Client: What surface does this nanobody cover on its target, a PIN domain-containing protein from the Stenosarchaea group?

Target sequence: MYADVDFWVALLKDDDWLAERAEQYLETHDGDLEVSLVTFVELFLIEERYGFDREQATLAILELAETTVDTDIVFQASEYIDDGLNTFDAFHAALAGDAILSSDQAFDGIAIERVALEE

Starting nanobody: EVQLVESGGGLVQPGGSLRLSCAASGFRLSHYVMSWVRQAPGKGLEWIGRINLLININYNPSLESLVTISRDNSKNTLYLQMNSLRAEDTATYYCARGRILGLRDSFKLDYWGQGTTVTVSS

Predicted structure:
Amino acid sequence: MYADVDFWVALLKDDDWLAERAEQYLETHDGDLEVSLVTFVELFLIEERYGFDREQATLAILELAETTVDTDIVFQASEYIDDGLNTFDAFHAALAGDAILSSDQAFDGIAIERVALEE
Amino acid sequence: EVQLVESGGGLVQPGGSLRLSCAASGFRLSHYVMSWVRQAPGKGLEWIGRINLLININYNPSLESLVTISRDNSKNTLYLQMNSLRAEDTATYYCARGRILGLRDSFKLDYWGQGTTVTVSS
Repeated sequence: MYADVDFWVALLKDDDWLAERAEQYLETHDGDLEVSLVTFVELFLIEERYGFDREQATLAILELAETTVDTDIVFQASEYIDDGLNTFDAFHAALAGDAILSSDQAFDGIAIERVALEE
Repeated sequence: EVQLVESGGGLVQPGGSLRLSCAASGFRLSHYVMSWVRQAPGKGLEWIGRINLLININYNPSLESLVTISRDNSKNTLYLQMNSLRAEDTATYYCARGRILGLRDSFKLDYWGQGTTVTVSS
């Protein structure tokens, strides 16, 4: 069963009105949950709003759910966010690997080769 | 149905050691933030420590050198190892269940065991 981000938000917040239902589903459908890269993109976008620890939330979700996502991409994006990139740029850089074709100079501030599109 | 059953309490001499167990049923103990809490006679609750699904353990700093929290997922059981016991460690010891995933400042505990009594006496 693919779990949307609001399922994970229900587990992360103490006061979420769906918390008990999300917990019950997890207990009765162990090993049935699936997530994707989009799950982590959405979670990282709302981290500051809900005040959760990005790395701990990621590790916990990977313990509870199945995914085909390369988890190195998720952790690398988290590091790029710590380095000052916004969430979308961080995931783009993590997916790009060694080099990225872009006119966005934000990539010059991290350990990636920016191939200047503007030149 | 969620149940927590503590065991392993009893009479122990000062300086002794004791391991308490908390058997969980109705849920997978390894998915939750689990806590040990104690209450000495006539006193309030004192938290001892907690363990989360990632095996991150936090202790009450005043007890950290005396206690060790662990779990056995195959037995769905939480443990509290206590060493160098003193008369002031006489209390009822509870295990309690928190949330699966929690915000870093959340300490809500929603299910409690009946407790097991430890008496430290000559």

Consultant: It covers a mostly helical face, where the target's hydrophobic L11, L12, L26, A60 and L64 lie beside acidic E23, E27 and D30. All structures and outcomes here are computed, so experiments might disagree.

Client: Each design builds on the best so far, the parent sequence. What comes of I to S at position 55, in CDR2?

Consultant: It ranks about the same, so the parent sequence stays. Neither side chain steadily touches the target. Binder Y32 and R99 lose hydrogen bonds to target E27 and the K13 backbone, respectively, at no evident cost.

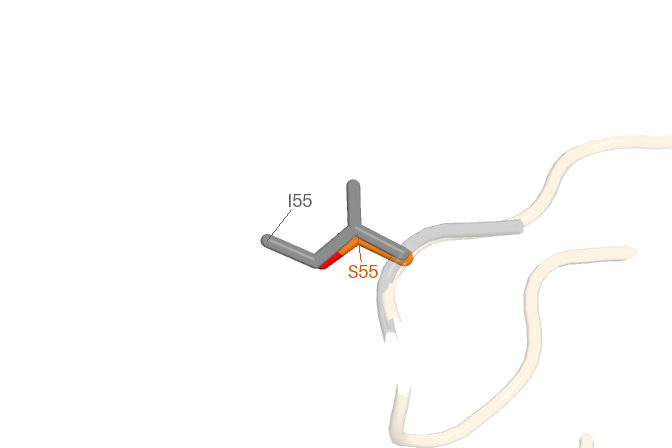
I to S at position 55, with the old side chain gray and the new orange; target residues, blue in close-ups, are too distant to appear. Each close-up shows one of several predicted models, with close polar atoms joined by dashes; the text counts only contacts that most of the models share.

Client: And L to V at position 101, in CDR3?

Consultant: That is predicted to impair binding. Binder L101 rests against target L12 and A60. Shorter valine may not reach this hydrophobic patch, though its placement is uncertain.

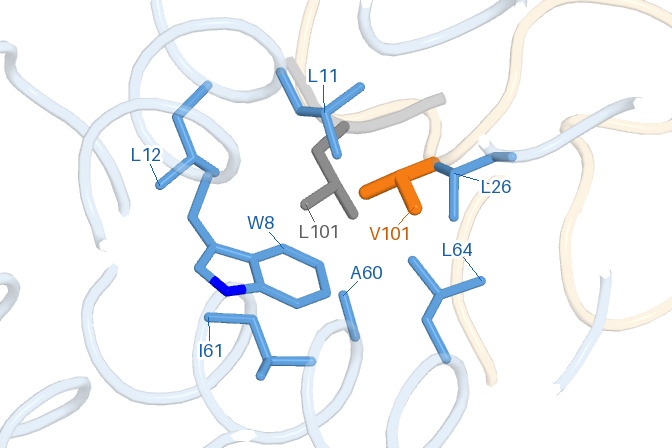
L to V at position 101, with target L11, L12, A60 and L64.

Client: What about R to K at position 28 with L to Y at position 101?

Consultant: This design ranks far lower. In the parent sequence, CDR1's R28 forms a salt bridge with target D30 and a backbone hydrogen bond to E27. Lysine could alter that pairing, or tyrosine could crowd leucine's site, but there is no reliable structure to tell.

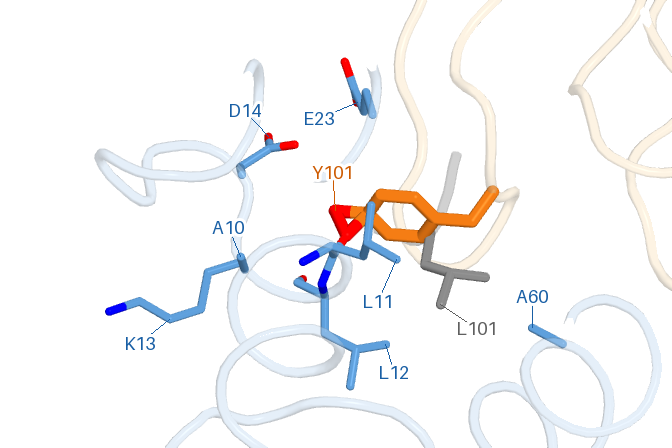
L to Y at position 101, with target L11, L12, E23 and A60.

Client: I to W at position 100, plus F to K at position 107?

Consultant: The calculation disfavors the pair. In CDR3, I100 nestles against target L11, E23 and L26, while F107 only grazes D14. Tryptophan may be too bulky, but the new arrangement is unresolved and either replacement could be responsible.

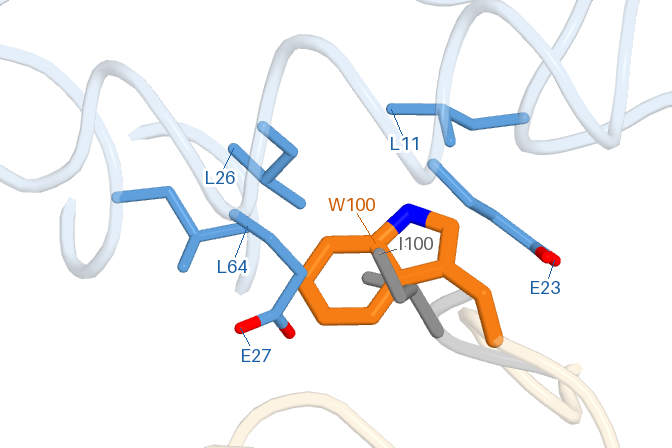
I to W at position 100, with target L11, E23 and L26.

Client: How does L to T at position 54 fare?

Consultant: It is predicted to destabilize the complex. CDR2's L54 lies against target Q56 and L59. Threonine cannot be placed reliably, but being smaller and more polar, it probably covers that helix less well.

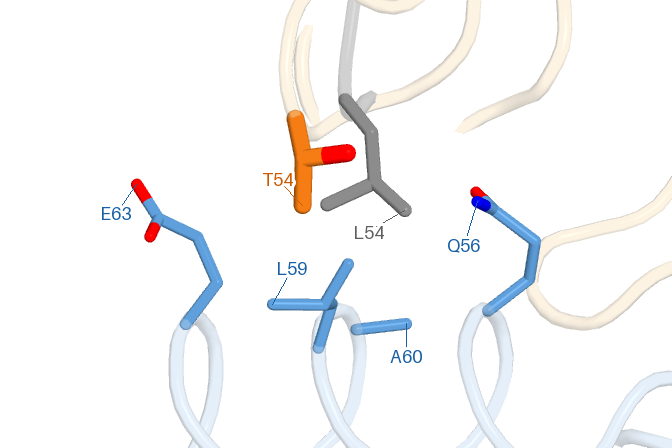
L to T at position 54, with target Q56, L59, A60 and E63.

Client: And nearby, N to S at position 52?

Consultant: The design ranks lower. Binder N52 only brushes target Q56, and no dependable structure emerges with serine, so the contacts leave this unexplained.

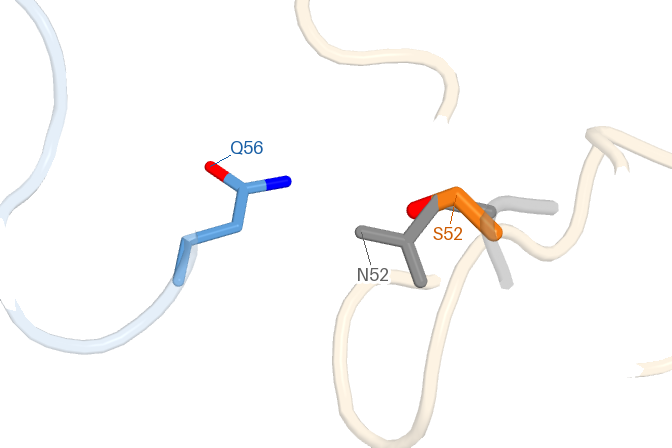
N to S at position 52, with target Q56.

Client: What does S to W at position 106 do?

Consultant: It is predicted to impair binding. CDR3's S106 hydrogen-bonds to target D14. Exchanging its small hydroxyl for a large ring plausibly sacrifices that bond, although where the ring settles is unclear.

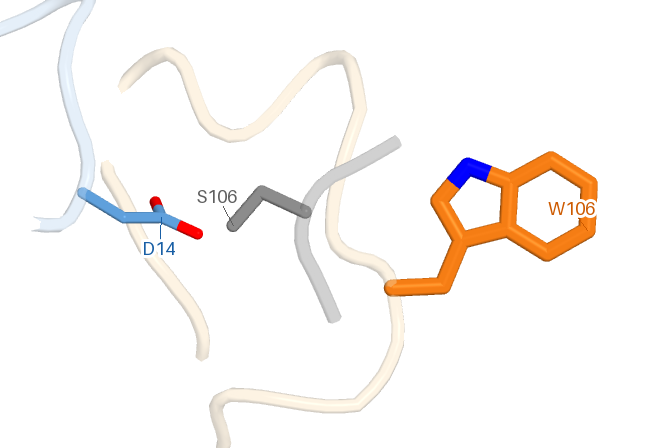
S to W at position 106, overlaid on the earlier pose, with target D14.

Client: Suppose R to N at position 99 accompanies S to I at position 106?

Consultant: The ranking hardly moves, and neither is kept. Binder R99 forms a salt bridge with target E23 and hydrogen bonds to the backbone of A10, L11 and K13. N99 instead touches target A60, while I106 has no lasting contact. The nanobody sits differently, which may offset the lost bonds.

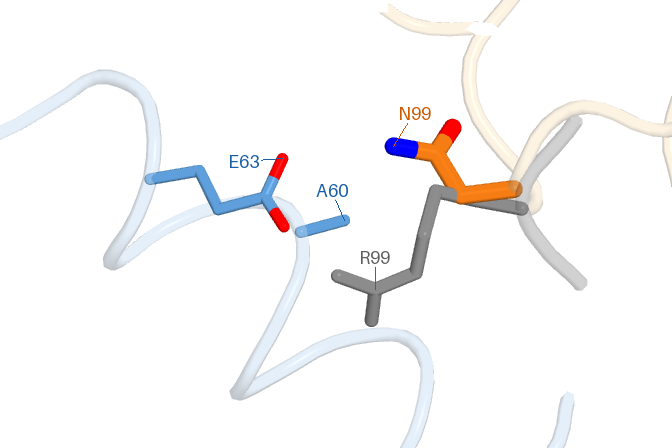
R to N at position 99, with the old binder overlaid on the new pose beside target A60 and E63.

Client: What about L to I at position 53 and D to H at position 110?

Consultant: The modelled interface improves, and both enter the parent sequence. In CDR2, I53 retains leucine's contacts with target A60 and L64 and adds E63. In CDR3, D110 sits near target E23, whereas H110 lies against D14. Better packing or relief of like-charge repulsion could explain the gain. Elsewhere, binder L101 reaches target W8 and binder N52 bonds to Q56, while some CDR3 contacts disappear.

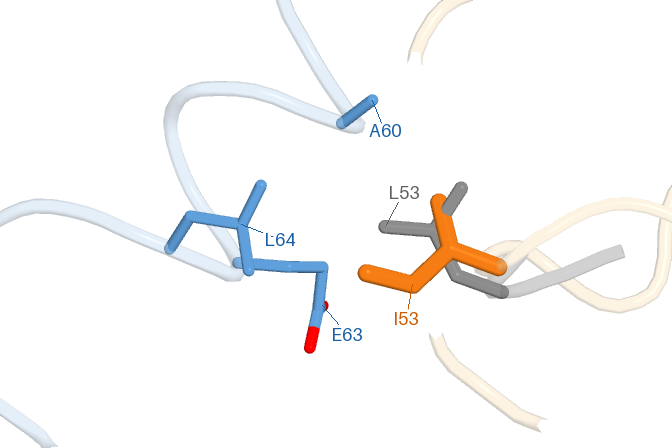
L to I at position 53, with target A60, E63 and L64.

Client: Then I to W at position 53 with L to N at position 54?

Consultant: The calculation strongly disfavors this design. Binder I53 and L54 together cover the target helix from Q56 to L64. No trustworthy arrangement emerges, but tryptophan's bulk or asparagine's polarity could spoil that fit.

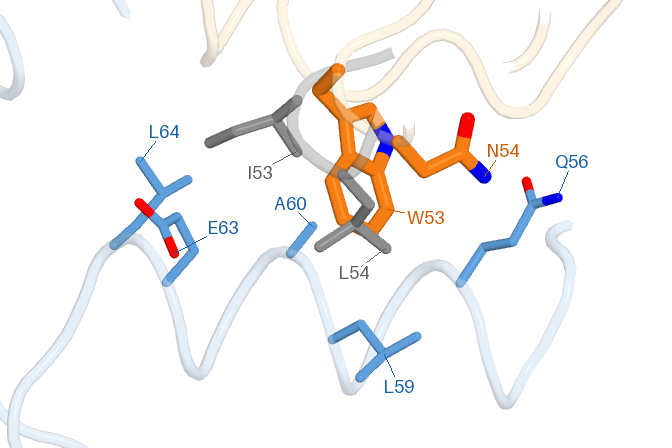
I to W at position 53 and L to N at position 54, with target Q56, L59, A60, E63 and L64.

Client: And K to R at position 108, in CDR3?

Consultant: Predicted binding is essentially unchanged, so lysine stays. Both side chains touch target D14, and arginine adds a salt bridge to D15. Binder N52 loses its bond to target Q56, perhaps cancelling the benefit.

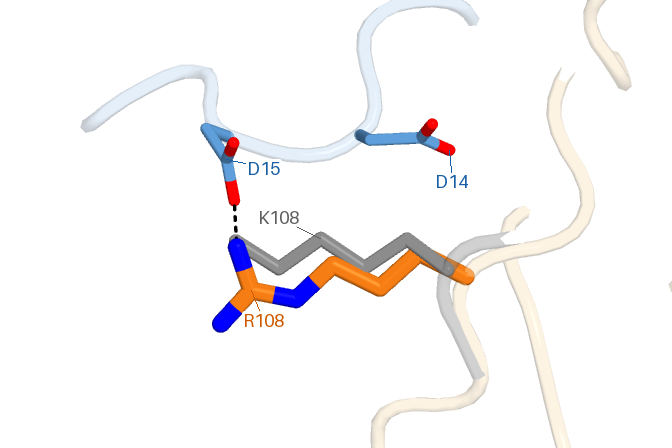
K to R at position 108, with target D14 and D15.

Client: How about Y to H at position 32 and I to L at position 100?

Consultant: Together they are predicted to destabilize the complex greatly. CDR1's Y32 leans on target E23 and E27 and hydrogen-bonds to E27, while binder I100 meets target L11 and E23. Histidine may fall short of that bond, or leucine's branching may fit poorly; the new geometry is too uncertain to say.

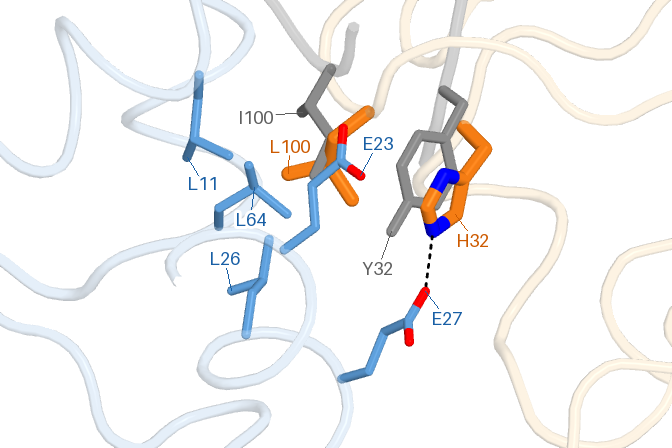
Y to H at position 32 and I to L at position 100, with target L11, E23, L26 and E27.

Client: What follows from L to F at position 109?

Consultant: It is predicted to improve binding and is carried forward. Neither residue makes a persistent target contact, but binder R99 gains a hydrogen bond to the backbone of target D14. The larger ring may act indirectly by adjusting CDR3.

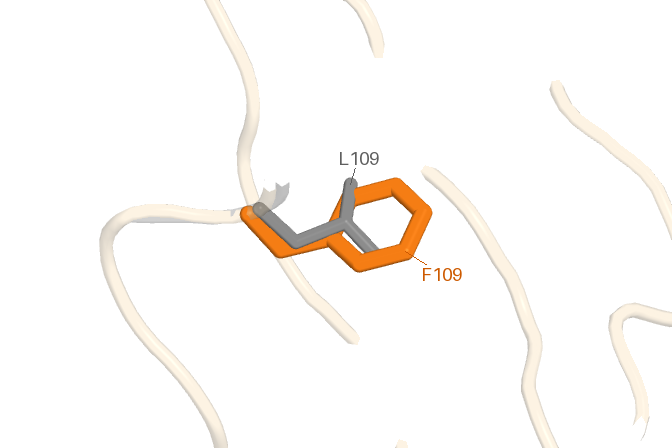
L to F at position 109, with no target residue near enough to show.

Client: I to T at position 100, together with R to E at position 104?

Consultant: The modelled interface deteriorates sharply. Binder T100 still touches target L11 but trades E23 for L26. CDR3's R104 forms a salt bridge with target E47 and bonds to the backbone of G51 and F52, whereas E104 holds no steady contact. Charge reversal near an acidic surface is a plausible cause, though threonine may contribute.

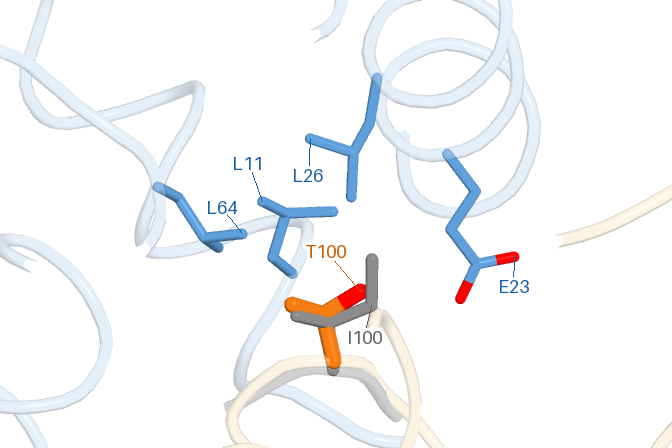
I to T at position 100, with target L11, E23, L26 and L64.

Client: And I to A at position 100 with D to P at position 105?

Consultant: This design ranks higher and becomes the parent sequence. Binder A100 gives up target L11 but stays against E23, now hydrogen-bonding to it through the backbone. Binder D105 only skims target G51, and P105 has no stable contact. The nanobody shifts, with CDR1 gaining packing against target L26, E27 and D30 while some polar bonds are lost. Alanine may allow that shift, and proline may stiffen CDR3 while removing a negative charge; their effects cannot be separated.

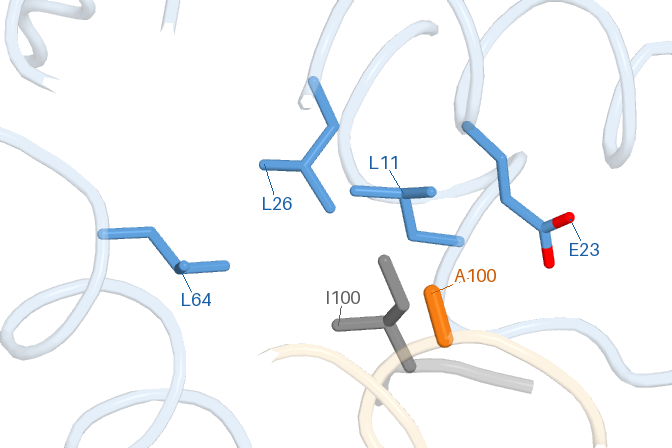
I to A at position 100, with target L11, E23, L26 and L64.

Client: What about I to Y at position 53 and L to Y at position 103?

Consultant: The pair is heavily disfavored by the calculation. Binder position 53 exchanges target E63 and L64 for A60, which binder L54 loses. In CDR3, position 103 moves from target Q56 to L12 and F52. The larger rings may displace CDR2's packing.

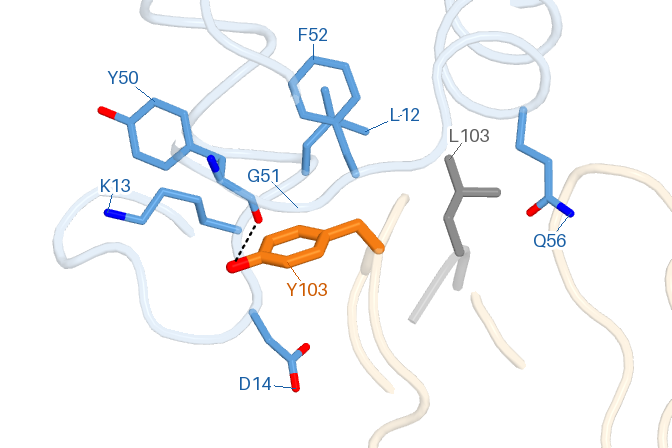
L to Y at position 103, with target L12, F52 and Q56.

Client: And L to R at position 54 with S to D at position 106?

Consultant: That is predicted to impair binding severely. Binder L54 spans target Q56, L59 and A60, but R54 retains only L59. Binder S106 is marginally in touch with target D14, D106 finds no steady partner, and binder R99 loses its salt bridge to target E20. Reduced packing, added negative charge, or both may be responsible.

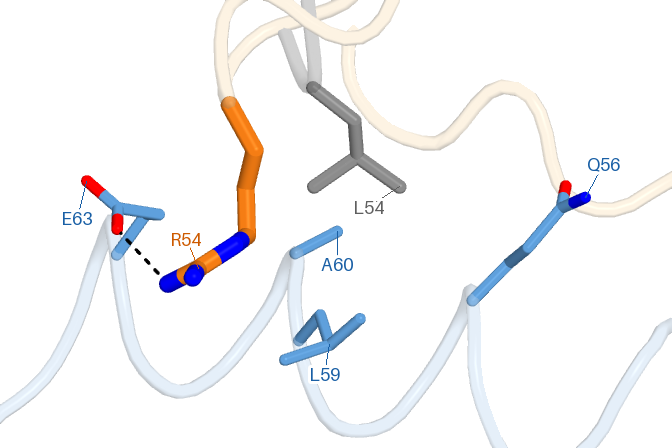
L to R at position 54, with target Q56, L59, A60 and E63.

Client: Which design is best overall?

Consultant: The one carrying I53, A100, P105, F109 and H110, which ranks far above the start and has a confidently modelled interface.

Its sequence: EVQLVESGGGLVQPGGSLRLSCAASGFRLSHYVMSWVRQAPGKGLEWIGRINILININYNPSLESLVTISRDNSKNTLYLQMNSLRAEDTATYYCARGRALGLRPSFKFHYWGQGTTVTVSS

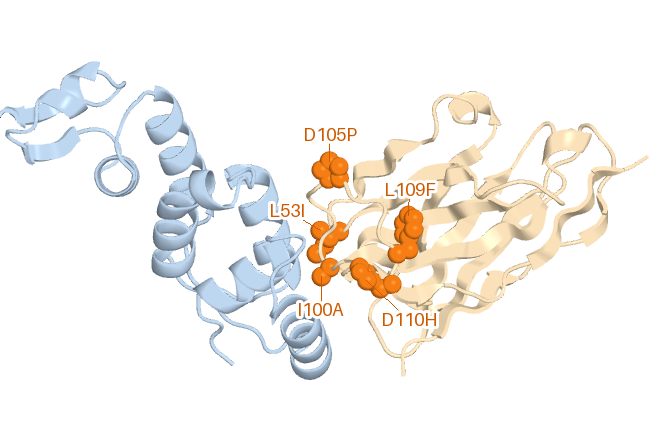
The whole final complex, with the target pale blue, the binder pale orange and side chains that differ from the start as orange spheres.

Client: So what does this target want from a binder?

Consultant: The predictions favor aliphatic side chains on the hydrophobic patch: binder I53 and L54 along the target helix from Q56 to L64, and binder L101 against target L11, L12 and A60. For the acidic edge, they favor positive charges and hydrogen-bond donors. Binder R28 pairs with target D30, H31 and Y32 with E27, R97 with E23, and R99 with E20 and E23. Binder R104 bonds to the backbone of target Y50. Within CDR3, they also favor F109, small A100 together with P105, and histidine over aspartate at 110, seen only alongside I53.

They disfavor the single replacements giving binder S52, T54, V101 or W106. Aromatics at 53, polar or charged residues at 54, and acids at 104 or 106 also look worth avoiding, though that evidence comes mostly from paired replacements.